Researcher: The target is a type II toxin-antitoxin system toxin of the RelE/ParE family, from a Chloroflexota bacterium.
Toxin sequence: MKPLIRFRVEARLDIQEAYDWYEERLQGIGDRFLAAVDQCIDRVAANPSGFPTVYADVRRALLQRFPYSVLYRVEGDFITVLGCFHGRRDPRTSEERR
Starting antibody Fv, heavy chain (HC) and light chain (LC), each numbered sequentially from its first residue: VH: QVQLQESGAEVMKPGASVKISCKATGYITIFSTIEWVKQRPGHGLEWIGEINLKYGNTYYNEKFKGKATFTADTSSNTAYMQLSSLTSEDSAVYYCARIELLFIYWGQGTTLTVSS VL: DIELTQSPATLSVTPGDSVSLSCRASQSVEKYFHWYQQKSHESPRLLIKYANMLDSGIPSRFSGSGSGTDFTLSINSVETEDFGMYFCQQVYDIQFTFGGGTKLEIK

Predicted structure:
Amino acid sequence: MKPLIRFRVEARLDIQEAYDWYEERLQGIGDRFLAAVDQCIDRVAANPSGFPTVYADVRRALLQRFPYSVLYRVEGDFITVLGCFHGRRDPRTSEERR
Amino acid sequence: QVQLQESGAEVMKPGASVKISCKATGYITIFSTIEWVKQRPGHGLEWIGEINLKYGNTYYNEKFKGKATFTADTSSNTAYMQLSSLTSEDSAVYYCARIELLFIYWGQGTTLTVSS
Amino acid sequence: DIELTQSPATLSVTPGDSVSLSCRASQSVEKYFHWYQQKSHESPRLLIKYANMLDSGIPSRFSGSGSGTDFTLSINSVETEDFGMYFCQQVYDIQFTFGGGTKLEIK
């Protein structure tokens, strides 16, 4: 069974902010960023336990070609995306993401 | 640019089935879902259910299970809602709404009239 | 299903008045909550998303507040274009629901 994907509002905000930042630099890069998020989610869905935990039951999957990572949790039949952070962001301060 | 285009108004007889379309334009992402909403004259809004355009997973309001069926054609980015065994209770405006990240775009509505 | 109860059913005001519309959920929906405006013969228009985020293009006289079960839409200095129906929606549960609506009408 293919797991169901859910995005917390905070994750949607993270992704929108990154998209807008890339589009401001050059039109079209934001779409490539979204494609990288999509591909990352596909990898997570194929192997939800295959990525390292960063705190509690939260896992982190790196995007290809962009310095961002997806934070997620497996909750029953759902994969809940908690955030999308630039690689220099301190993961310890992200524990407020639940 | 038009974000959603719904099919035109329909007049149907009781007992028939109808298929309403909702075509999404632009890039489809993992966030792209189509919500279906019913509004009878003088009534509020009723959520019928949703379909994710990329993954195809569907969720239905329990009240509409057996009444509504969702499909999608990924080659044309078009979602469909089929309503079966039509009665006068099915006469309404049917909206589709497209959710993308933080944005919600509404179609113009499809009016369905069921009369003998 | 999570039931949303809007109050009042009708609110009669004069342009320039400030008003608040209420919506109560039967259980907590956290901030997964939207406000819509709908004028006669038009599609719903999103005003406020996720309890307190103003949608793009919506005038700043609109604001949303609340979390959990009690939510408020505020309109500061009502304009003639604001008259119409207002609906709340929860998107917390997979079974999304709408409130019954509040009609904002001219006094």
């Amino acid at each position: 069974m293919k797991p169901l994907i859910r995005f917390r509002v905070e994750a949607r905000l993270d992704i929108q902010e990154a998209y807008d930042w890339y589009e401001e630099r050059l039109q079209g890069i934001g779409d490539r960023f979204l494609a990288a998020v999509d591909q990352c989610i596909d990898r997570v869905a194929a192997n939800p336990s295959g990525f390292p935990t960063v705190y509690a039951d939260v896992r982190r999957a790196l995007l290809q070609r962009f310095p961002y990572s997806v934070l997620y949790r497996v909750e029953g039949d759902f994969i809940t995306v908690l955030g999308c952070f630039h690689g220099r962001r301190d993961p310890r301060t992200s524990e407020e993401r639940r | 640019q038009v974000q959603l285009q719904e099919s035109g108004a329909e007049v149907m007889k009781p007992g028939a089935s109808v298929k309403i379309s909702c075509k999404a334009t632009g890039y489809i992402t993992i966030f792209s879902t189509i919500e279906w909403v019913k509004q009878r004259p003088g009534h509020g809004l009723e959520w019928i259910g949703e379909i994710n355009l990329k993954y195809g997973n569907t969720y239905y309001n329990e009240k509409f299970k057996g009444k509504a069926t969702f499909t999608a054609d990924t080659s044309s980015n078009t979602a469909y809602m089929q309503l079966s065994s039509l009665t006068s209770e099915d006469s309404a405006v049917y909206y589709c709404a497209r959710i993308e990240l933080l944005f919600i775009y509404w179609g113009q509505g499809t009016t369905l009239t069921v009369s003998s | 299903d999570i039931e949303l109860t809007q109050s009042p059913a009708t609110l009669s005001v004069t342009p320039g008045d400030s008003v608040s519309l209420s919506c109560r959920a039967s259980q907590s929906v956290e901030k997964y909550f939207h406000w819509y405006q709908q004028k006669s013969h038009e599609s719903p228009r999103l005003l406020i998303k996720y309890a307190n985020m103003l949608d793009s293009g919506i005038p700043s006289r609109f604001s949303g507040s609340g979390s959990g079960t009690d939510f408020t839409l505020s309109i500061n200095s009502v304009e003639t274009e604001d008259f119409g129906m207002y609906f709340c929606q929860q998107v917390y549960d997979i079974q999304f629901t709408f409130g019954g609506g509040t009609k904002l009408e001219i006094k």

Modeller: Every complex here is a predicted structure, and every binding effect is judged by computation from those models and how their interfaces score, not measured.

Researcher: Take the starting design as the best design so far. Summarise the binding consequence of the mutant HC Tyr59Gln, Leu101Asp and Leu102His.

Modeller: Tyr59, in CDR-H2, packs against the toxin's Leu4. In CDR-H3, Leu101 packs on the toxin's Arg12, Ile15 and Gln16 and gives a backbone hydrogen bond to Arg12, while Leu102 packs on Arg12, Leu13 and Gln16. Reduced binding is predicted, so the start remains the best design so far. The mutant's pose is too uncertain to read new contacts. One plausible factor is that Asp101 puts a charge where leucine met Ile15, but the three mutations can't be separated.

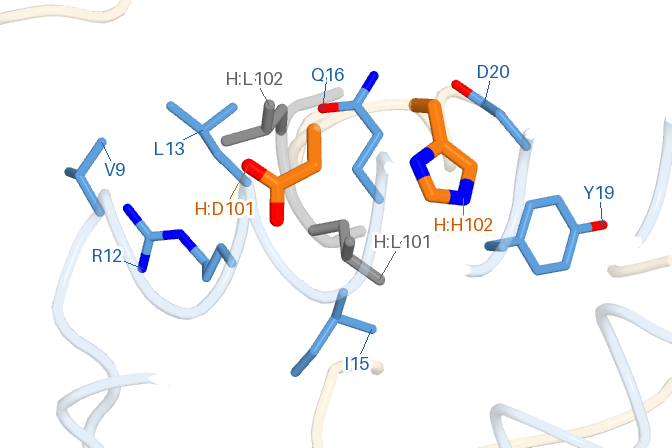
HC Leu101Asp and Leu102His near toxin Arg12, Leu13, Ile15 and Gln16, with the old side chains in gray, the new ones in orange and the toxin's residues in blue. In every panel, a dashed line is a polar contact in that particular model; a bond that most other predictions lack is treated as absent in the text.

Researcher: Does HC Ile30Phe, Phe31Tyr and Asn57Phe, on the same start, strengthen or weaken the complex?

Modeller: Ile30 and Phe31 sit in CDR-H1. Ile30 packs on the toxin's Phe7, Asp38 and Ile41, and Phe31 on Phe7 and Ile15. Asn57, in CDR-H2, has only a marginal touch with the toxin's Leu4. The mutant is predicted to weaken the complex, and the start stays in place. Its placement on the toxin isn't reliable enough to list contacts, so the models don't show which mutation does the harm.

Researcher: Should HC Phe31Tyr, Tyr59Ser and Leu101Phe go into the affinity-maturation round?

Modeller: In the start, Phe31 covers the toxin's Phe7 and Ile15, Tyr59 rests on Leu4, and Leu101 packs on Arg12, Ile15 and Gln16 besides its backbone hydrogen bond to Arg12. No; the combination is predicted to undermine binding, and the start is kept. Again there is no dependable pose. Serine is much smaller than tyrosine, so lost packing at 59 may contribute, but that is only an inference within a triple mutant.

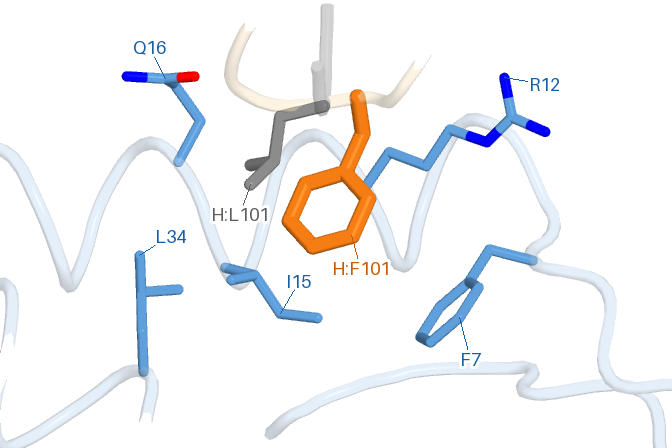
HC Leu101Phe near toxin Phe7, Arg12, Ile15, Gln16 and Leu34.

Researcher: How would HC Tyr27His with Phe103Ser change the start's interaction with the toxin?

Modeller: Tyr27, in CDR-H1, grazes the toxin's Asp31 and Ala35. Phe103, in CDR-H3, grazes Gln16. The pair likely wouldn't change the predicted interaction, and the start is carried on. Neither His27 nor Ser103 holds a steady contact, and LC Tyr32 loses its packing on the toxin's Arg8. The small effect probably reflects how little the two original side chains were contributing in this pose.

Researcher: Still from the start, what is the binding consequence of HC Ile30Ser with Asn52Tyr?

Modeller: Ile30 packs on the toxin's Phe7, Asp38 and Ile41. Asn52, in CDR-H2, has no steady contact with the toxin. Enhanced binding is predicted, and this mutant becomes the best design so far. Ser30 now hydrogen-bonds to the toxin's Asp38 through both backbone and side chain, and still packs on Ile41. Tyr52 packs on Arg6 and Phe7 and hydrogen-bonds to Phe7's backbone.

The antibody also shifts on the toxin. Phe31 gains a backbone hydrogen bond to Arg12 but leaves Ile15; Tyr55 reaches Ala45; Asn57 bonds to Ile5's backbone. Lys54 stops packing on Asp38, and Tyr59 leaves Leu4. A likely reason for the gain is that serine offers polar Asp38 a hydrogen-bonding partner that isoleucine cannot, though Tyr52 arrives at the same time.

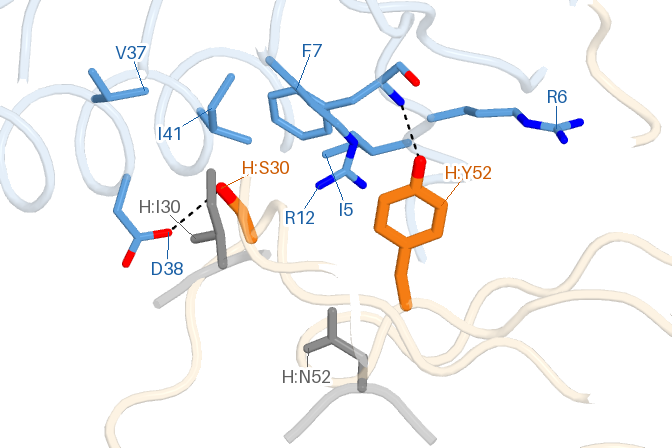
HC Ile30Ser and Asn52Tyr near toxin Arg6, Phe7, Asp38 and Ile41.

Researcher: On that new best, does HC Ser30Leu, Tyr55Trp and Leu102Phe strengthen or weaken the complex?

Modeller: Ser30 has the Asp38 hydrogen bonds and Ile41 packing just described. Tyr55, in CDR-H2, packs on the toxin's Pro3, Ile5 and Ala45, hydrogen-bonds to Asp42, and gives a backbone hydrogen bond to Lys2. Leu102 packs on Leu13 and Gln16. The mutant is predicted to weaken the complex by a large margin, so the Ser30/Tyr52 design stays. No trustworthy contacts emerge. Leucine's side chain cannot hydrogen-bond to Asp38, which may be part of the loss, but the three changes are not separated.

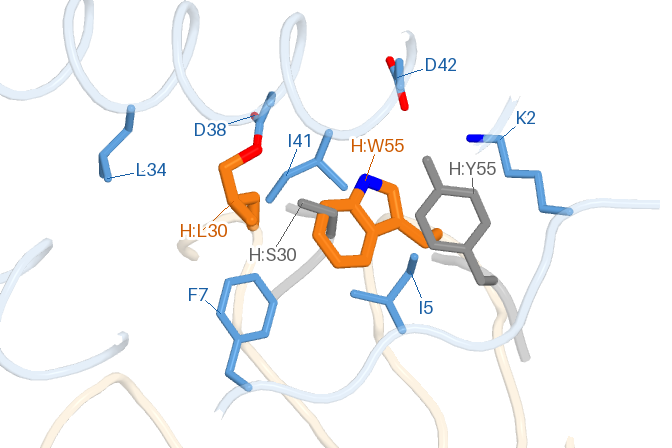
HC Ser30Leu and Tyr55Trp near toxin Lys2, Ile5, Asp38, Ile41 and Asp42.

Researcher: Should HC Asn57Leu with Leu102Thr go into the affinity-maturation round?

Modeller: In the Ser30/Tyr52 design, Asn57 packs on the toxin's Leu4 and hydrogen-bonds to Ile5's backbone, while Leu102 packs on Leu13 and Gln16. Yes; the pair is predicted to boost binding, and it is carried forward. Leu57 packs on Leu4, Ile5 and Arg6. Thr102 packs on Gln16 and hydrogen-bonds to it through both backbone and side chain.

Nearby, Tyr27 gains a hydrogen bond to Asp38, Thr29 packs on Asp38, and Ser30 adds Phe7. Tyr52 loses its packing on Phe7, HC Ile99 leaves Arg12, and LC Val91 leaves Val9. The probable benefit is a greasy side chain against Leu4 and Ile5 and a polar one beside Gln16, with the shares unknown.

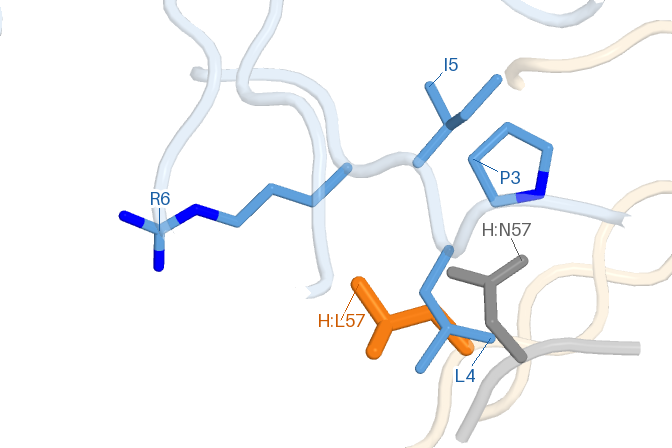
HC Asn57Leu near toxin Pro3, Leu4, Ile5 and Arg6.

Researcher: How would HC Tyr55Asn with Leu57Glu change the interaction of this latest best?

Modeller: Tyr55 packs on the toxin's Lys2, Ile5 and Ala45 and hydrogen-bonds to Asp42; Leu57 packs on Leu4, Ile5 and Arg6. The pair is predicted to weaken the interaction greatly, and the Leu57/Thr102 design is retained. Asn55 keeps only a hydrogen bond to Ile5's backbone, and Glu57 only packing on Leu4. Tyr27 and Thr29 lose their contacts with Asp38, and LC Tyr32 leaves Leu13. Ile99, Thr102 and LC Val91 pick up Arg12, Leu13 and Val9 respectively, apparently without making up the difference. Lost packing at both mutated positions is the likely cause.

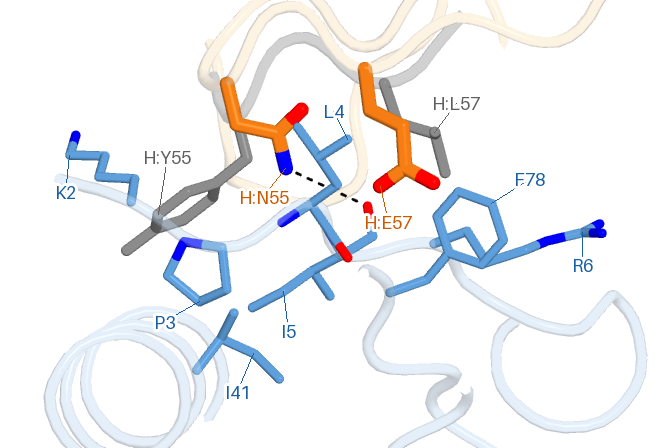
HC Tyr55Asn and Leu57Glu near toxin Lys2, Leu4, Ile5 and Arg6.

Researcher: From the same best design, what is the binding consequence of HC Lys54His with Leu57Lys?

Modeller: Lys54, in CDR-H2, forms salt bridges with the toxin's Asp38 and Asp42. Leu57 packs on Leu4, Ile5 and Arg6. Strongly reduced binding is predicted, and the best design so far is unchanged. The pose can't be read with confidence. Histidine is usually less positively charged than lysine near neutral pH, so weaker pairing with the two acids is a reasonable suspicion, but Leu57Lys may matter as much.

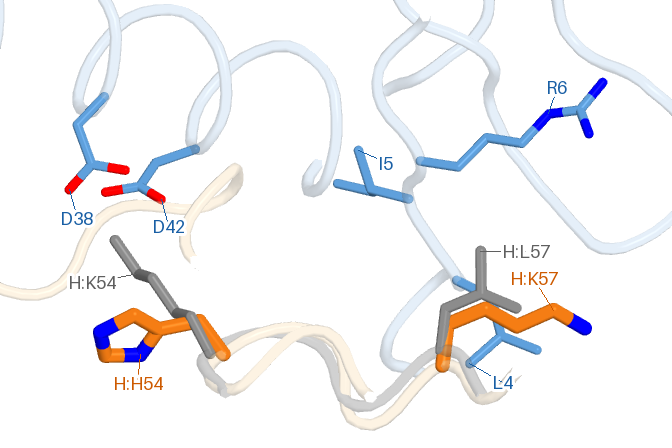
HC Lys54His and Leu57Lys, with the mutant laid onto the earlier design's pose, near toxin Leu4, Ile5, Asp38 and Asp42.

Researcher: Does HC Ser30Leu with Phe31Tyr strengthen or weaken that complex?

Modeller: Ser30 packs on the toxin's Phe7 and Ile41 and hydrogen-bonds to Asp38 through backbone and side chain. Phe31 packs on Phe7, Leu34 and Val37, with a backbone hydrogen bond to Arg12. The pair is predicted to weaken the complex greatly, and the Leu57/Thr102 design holds. The models don't settle on a pose. Tyrosine adds a polar hydroxyl to a ring surrounded by greasy residues, which may cost something, but Ser30Leu could equally be responsible.

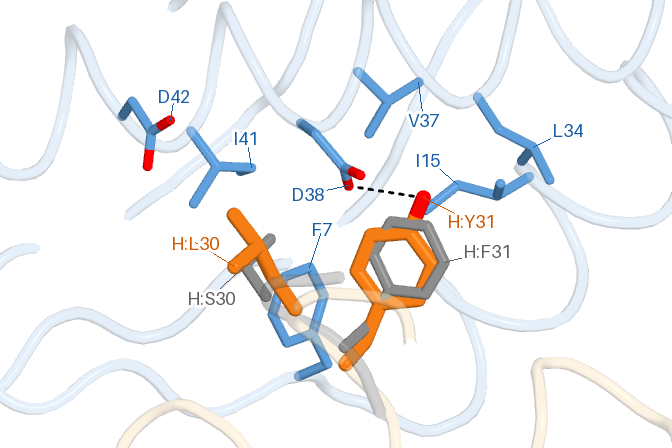
HC Ser30Leu and Phe31Tyr near toxin Phe7, Leu34, Val37, Asp38 and Ile41.

Researcher: Should HC Phe31Pro with Leu57Pro go into the affinity-maturation round?

Modeller: Phe31 still packs on the toxin's Phe7, Leu34 and Val37, and Leu57 on Leu4, Ile5 and Arg6. No; the pair is predicted to undermine binding, and the previous best remains. Pro31 packs on Phe7 and Arg12 and keeps the backbone hydrogen bond to Arg12, but Leu34 and Val37 are lost. Pro57 keeps Leu4 and Ile5 but not Arg6. Thr29 leaves Asp38, Tyr55 trades Ala45 for Ile41, and Thr102 loses its backbone hydrogen bond to Gln16. Proline's smaller greasy surface probably explains part of the loss.

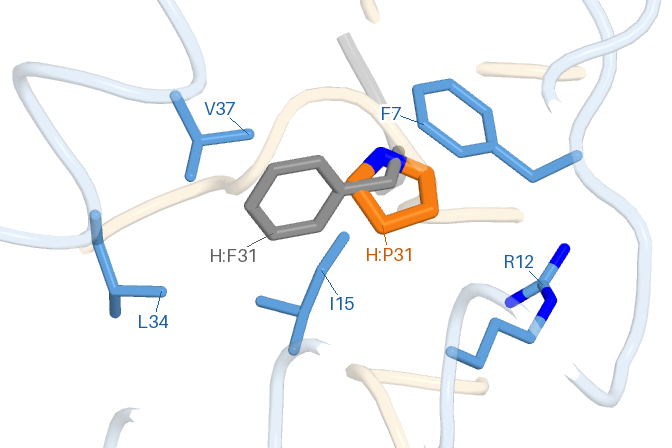
HC Phe31Pro near toxin Phe7, Arg12, Leu34 and Val37.

Researcher: How would HC Tyr55Arg, Leu57Phe and Thr102Pro change the interaction of the same best design?

Modeller: Tyr55 touches the toxin's Lys2, Ile5, Ala45 and Asp42, Leu57 touches Leu4, Ile5 and Arg6, and Thr102 packs on and hydrogen-bonds to Gln16. The triple mutant is predicted to weaken the interaction greatly, so nothing is carried forward. With no reliable pose, the contacts offer no explanation and no way to divide the blame.

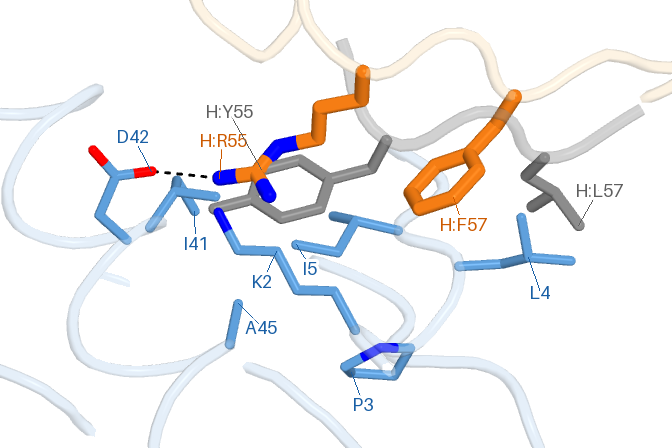
HC Tyr55Arg and Leu57Phe near toxin Lys2, Leu4, Ile5, Asp42 and Ala45.

Researcher: And the consequence of HC Thr33Val with Tyr55Asp on that design?

Modeller: Thr33, in CDR-H1, just brushes the toxin's Arg12. Tyr55 packs on Lys2, Ile5 and Ala45 and hydrogen-bonds to Asp42. Strongly reduced binding is predicted, and the Leu57/Thr102 design is kept. Val33 brushes Arg12 as before. Asp55 packs on Leu4 and hydrogen-bonds to Ile5's backbone, but the contacts with Lys2, Ala45 and Asp42 go. Ser30 also leaves Phe7, and LC Tyr32 leaves Leu13. Swapping a large aromatic ring for a small acid near the toxin's own Asp42 is the likelier problem, though the pair isn't split.

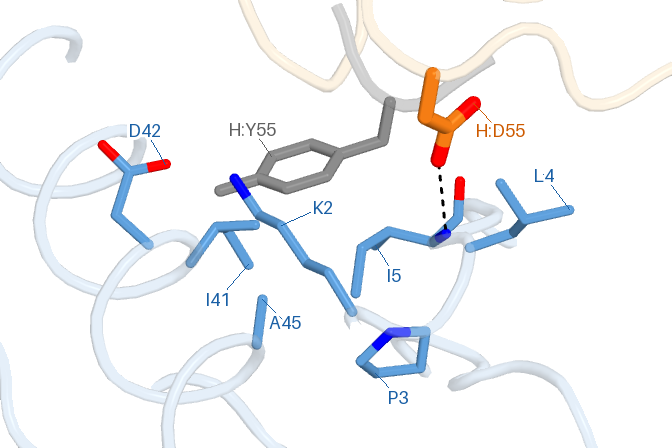
HC Tyr55Asp near toxin Lys2, Leu4, Ile5, Asp42 and Ala45.

Researcher: Does HC Leu101Ile with LC Tyr92Leu and Gln95Pro strengthen or weaken the complex?

Modeller: HC Leu101 packs on the toxin's Arg12, Ile15 and Gln16. LC Tyr92 and Gln95, both in CDR-L3, have no steady contact. The mutant is predicted to strengthen the complex, and it becomes the best design so far. Ile101 keeps all three partners and adds Leu34. LC Leu92 only skims Val9, and LC Pro95 still touches nothing steadily.

Elsewhere, Phe31 adds Asp38, Thr102 packs on Tyr19, and LC Lys31 packs on Leu13. Ser30 leaves Phe7, and Thr102 gives up both hydrogen bonds to Gln16. The extra greasy contact with Leu34 may help, but the light-chain mutations can't be ruled out as contributors.

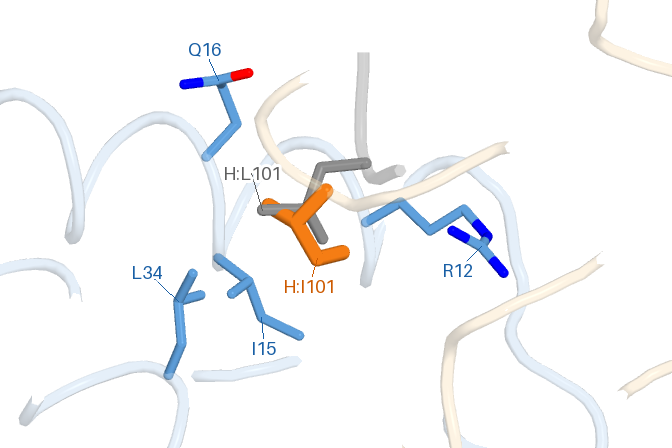
HC Leu101Ile near toxin Arg12, Ile15, Gln16 and Leu34.

Researcher: Should HC Leu57Met with LC Met53Ile be added to this Ile101 design for the affinity-maturation round?

Modeller: HC Leu57 now packs on the toxin's Leu4, Arg6 and Phe78. LC Met53, in CDR-L2, packs on Gln16. No; the pair is predicted to undermine binding, and the Ile101 design stays. Met57 packs on Leu4, Ile5 and Phe78, and Tyr52 regains Phe7, but LC Ile53 has no steady contact. The lost Gln16 contact is one visible cost; whether it accounts for the whole drop is unclear.

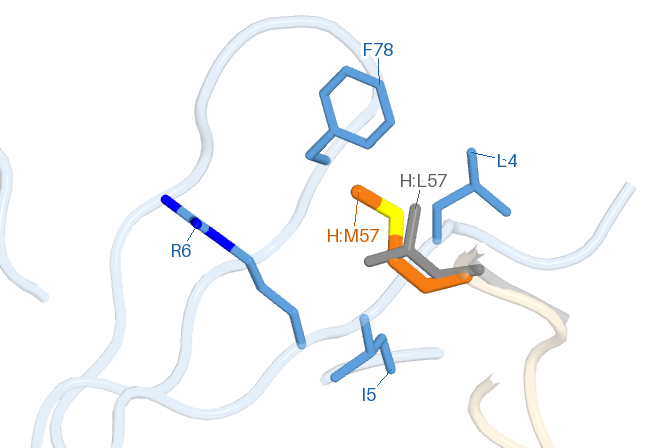
HC Leu57Met near toxin Leu4, Ile5, Arg6 and Phe78.

Researcher: How would HC Lys54Thr with LC Leu92Thr change the interaction of the Ile101 design?

Modeller: HC Lys54 makes salt bridges with the toxin's Asp38 and Asp42 and a backbone hydrogen bond to Lys2. LC Leu92 only skims Val9. The pair is predicted to weaken the interaction greatly, leaving the best design so far as it was. Thr54 keeps the backbone bond to Lys2 but has no charge to pair with the acids. LC Thr92 skims Val9 as before, and LC Met53 gains Leu13. Losing the positive charge is therefore the more likely cause, though not an isolated one.

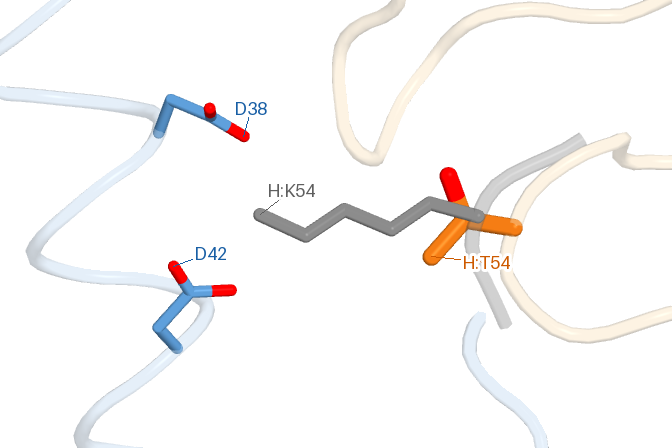
HC Lys54Thr near toxin Asp38 and Asp42.

Researcher: What is the binding consequence of HC Ser30Ile and Ile101Leu with LC Tyr32Glu on the same design?

Modeller: HC Ser30 hydrogen-bonds to the toxin's Asp38 through backbone and side chain and packs on Ile41. HC Ile101 packs on Arg12, Ile15, Gln16 and Leu34. LC Tyr32, in CDR-L1, packs on Val9, Glu10 and Leu13. Strongly reduced binding is predicted, and the Ile101 design is retained. The pose is too doubtful to interpret, so this mutant alone can't say which change matters.

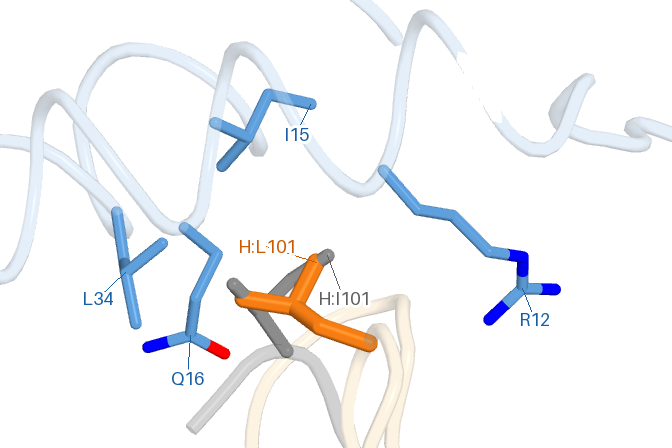
HC Ile101Leu near toxin Arg12, Ile15, Gln16 and Leu34.

Researcher: Then leave Ile101 alone. Does HC Ser30Ile with LC Tyr32Glu strengthen or weaken the complex?

Modeller: The old contacts are the same: Ser30 with the toxin's Asp38 and Ile41, and LC Tyr32 with Val9, Glu10 and Leu13. The pair is predicted to weaken the complex, again greatly, and the Ile101 design stands. So reverting Ile101 isn't needed for a large loss.

This time the pose is readable, and it shifts. Ile30 packs on Phe7 and Asp38 without the hydrogen bonds, and LC Glu32 keeps only a hydrogen bond to Val9's backbone. Tyr27 swaps its Asp38 hydrogen bond for packing on Asp31, Thr29 moves from Asp38 to Leu34, and Phe31 gains Ile15 but loses its backbone bond to Arg12. The weaker hold on Asp38 is a likely contributor, alongside the lost light-chain packing.

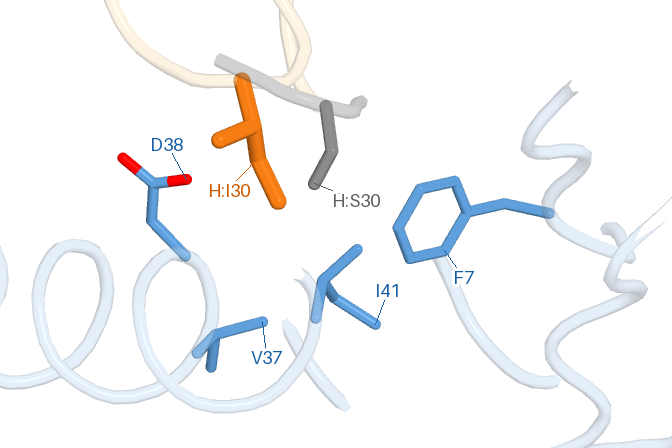
HC Ser30Ile near toxin Phe7, Val37, Asp38 and Ile41.

Researcher: Which design finishes as the overall best?

Modeller: The Ile101 design, predicted to bind far better than the start. It carries HC Ile30Ser, Asn52Tyr, Asn57Leu, Leu101Ile and Leu102Thr, with LC Tyr92Leu and Gln95Pro.
Final Fv, HC and LC: VH: QVQLQESGAEVMKPGASVKISCKATGYITSFSTIEWVKQRPGHGLEWIGEIYLKYGLTYYNEKFKGKATFTADTSSNTAYMQLSSLTSEDSAVYYCARIEITFIYWGQGTTLTVSS VL: DIELTQSPATLSVTPGDSVSLSCRASQSVEKYFHWYQQKSHESPRLLIKYANMLDSGIPSRFSGSGSGTDFTLSINSVETEDFGMYFCQQVLDIPFTFGGGTKLEIK

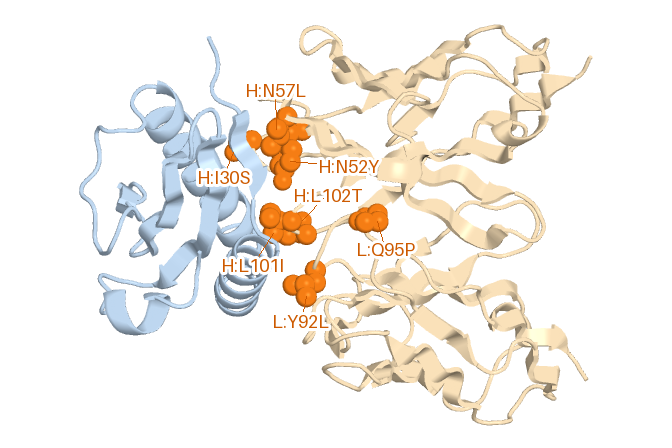
The whole final complex, with the toxin in pale blue, the antibody in pale orange and the side chains that differ from the start as orange spheres.

Researcher: What does this toxin want from a binder?

Modeller: The predictions favor a heavy chain that carries most of the interface and matches two kinds of surface. Around the toxin's Asp38 and Asp42, they favor Lys54 for its positive charge and Ser30 for its hydrogen bonds. His or Thr at 54, and Leu or Ile in place of Ser30, appear only in mutants predicted to be far worse. Tyr55 also bonds to Asp42 while packing on Lys2, Ile5 and Ala45; Trp, Asn, Arg and Asp there all come with large predicted losses.

Against the greasy patches, the predictions favor Leu57 on Leu4 and Phe78, Phe31 on Phe7, Leu34 and Val37, and Ile101 on Ile15 and Leu34. Charged Glu or Lys at 57 is best avoided, and Pro, Phe and Met do no better. Tyr or Pro at 31 never accompanies a gain. Tyr52 adds contacts with Arg6 and Phe7, and Thr102 is the favored choice beside Gln16 and Tyr19. On the light chain, Tyr32 and Met53 look worth keeping, while 92 and 95 barely meet the toxin.

Nearly all of this comes from mutations made together, so each position's share stays uncertain. The safest next step the predictions favor is to keep these contacts and test the changes singly.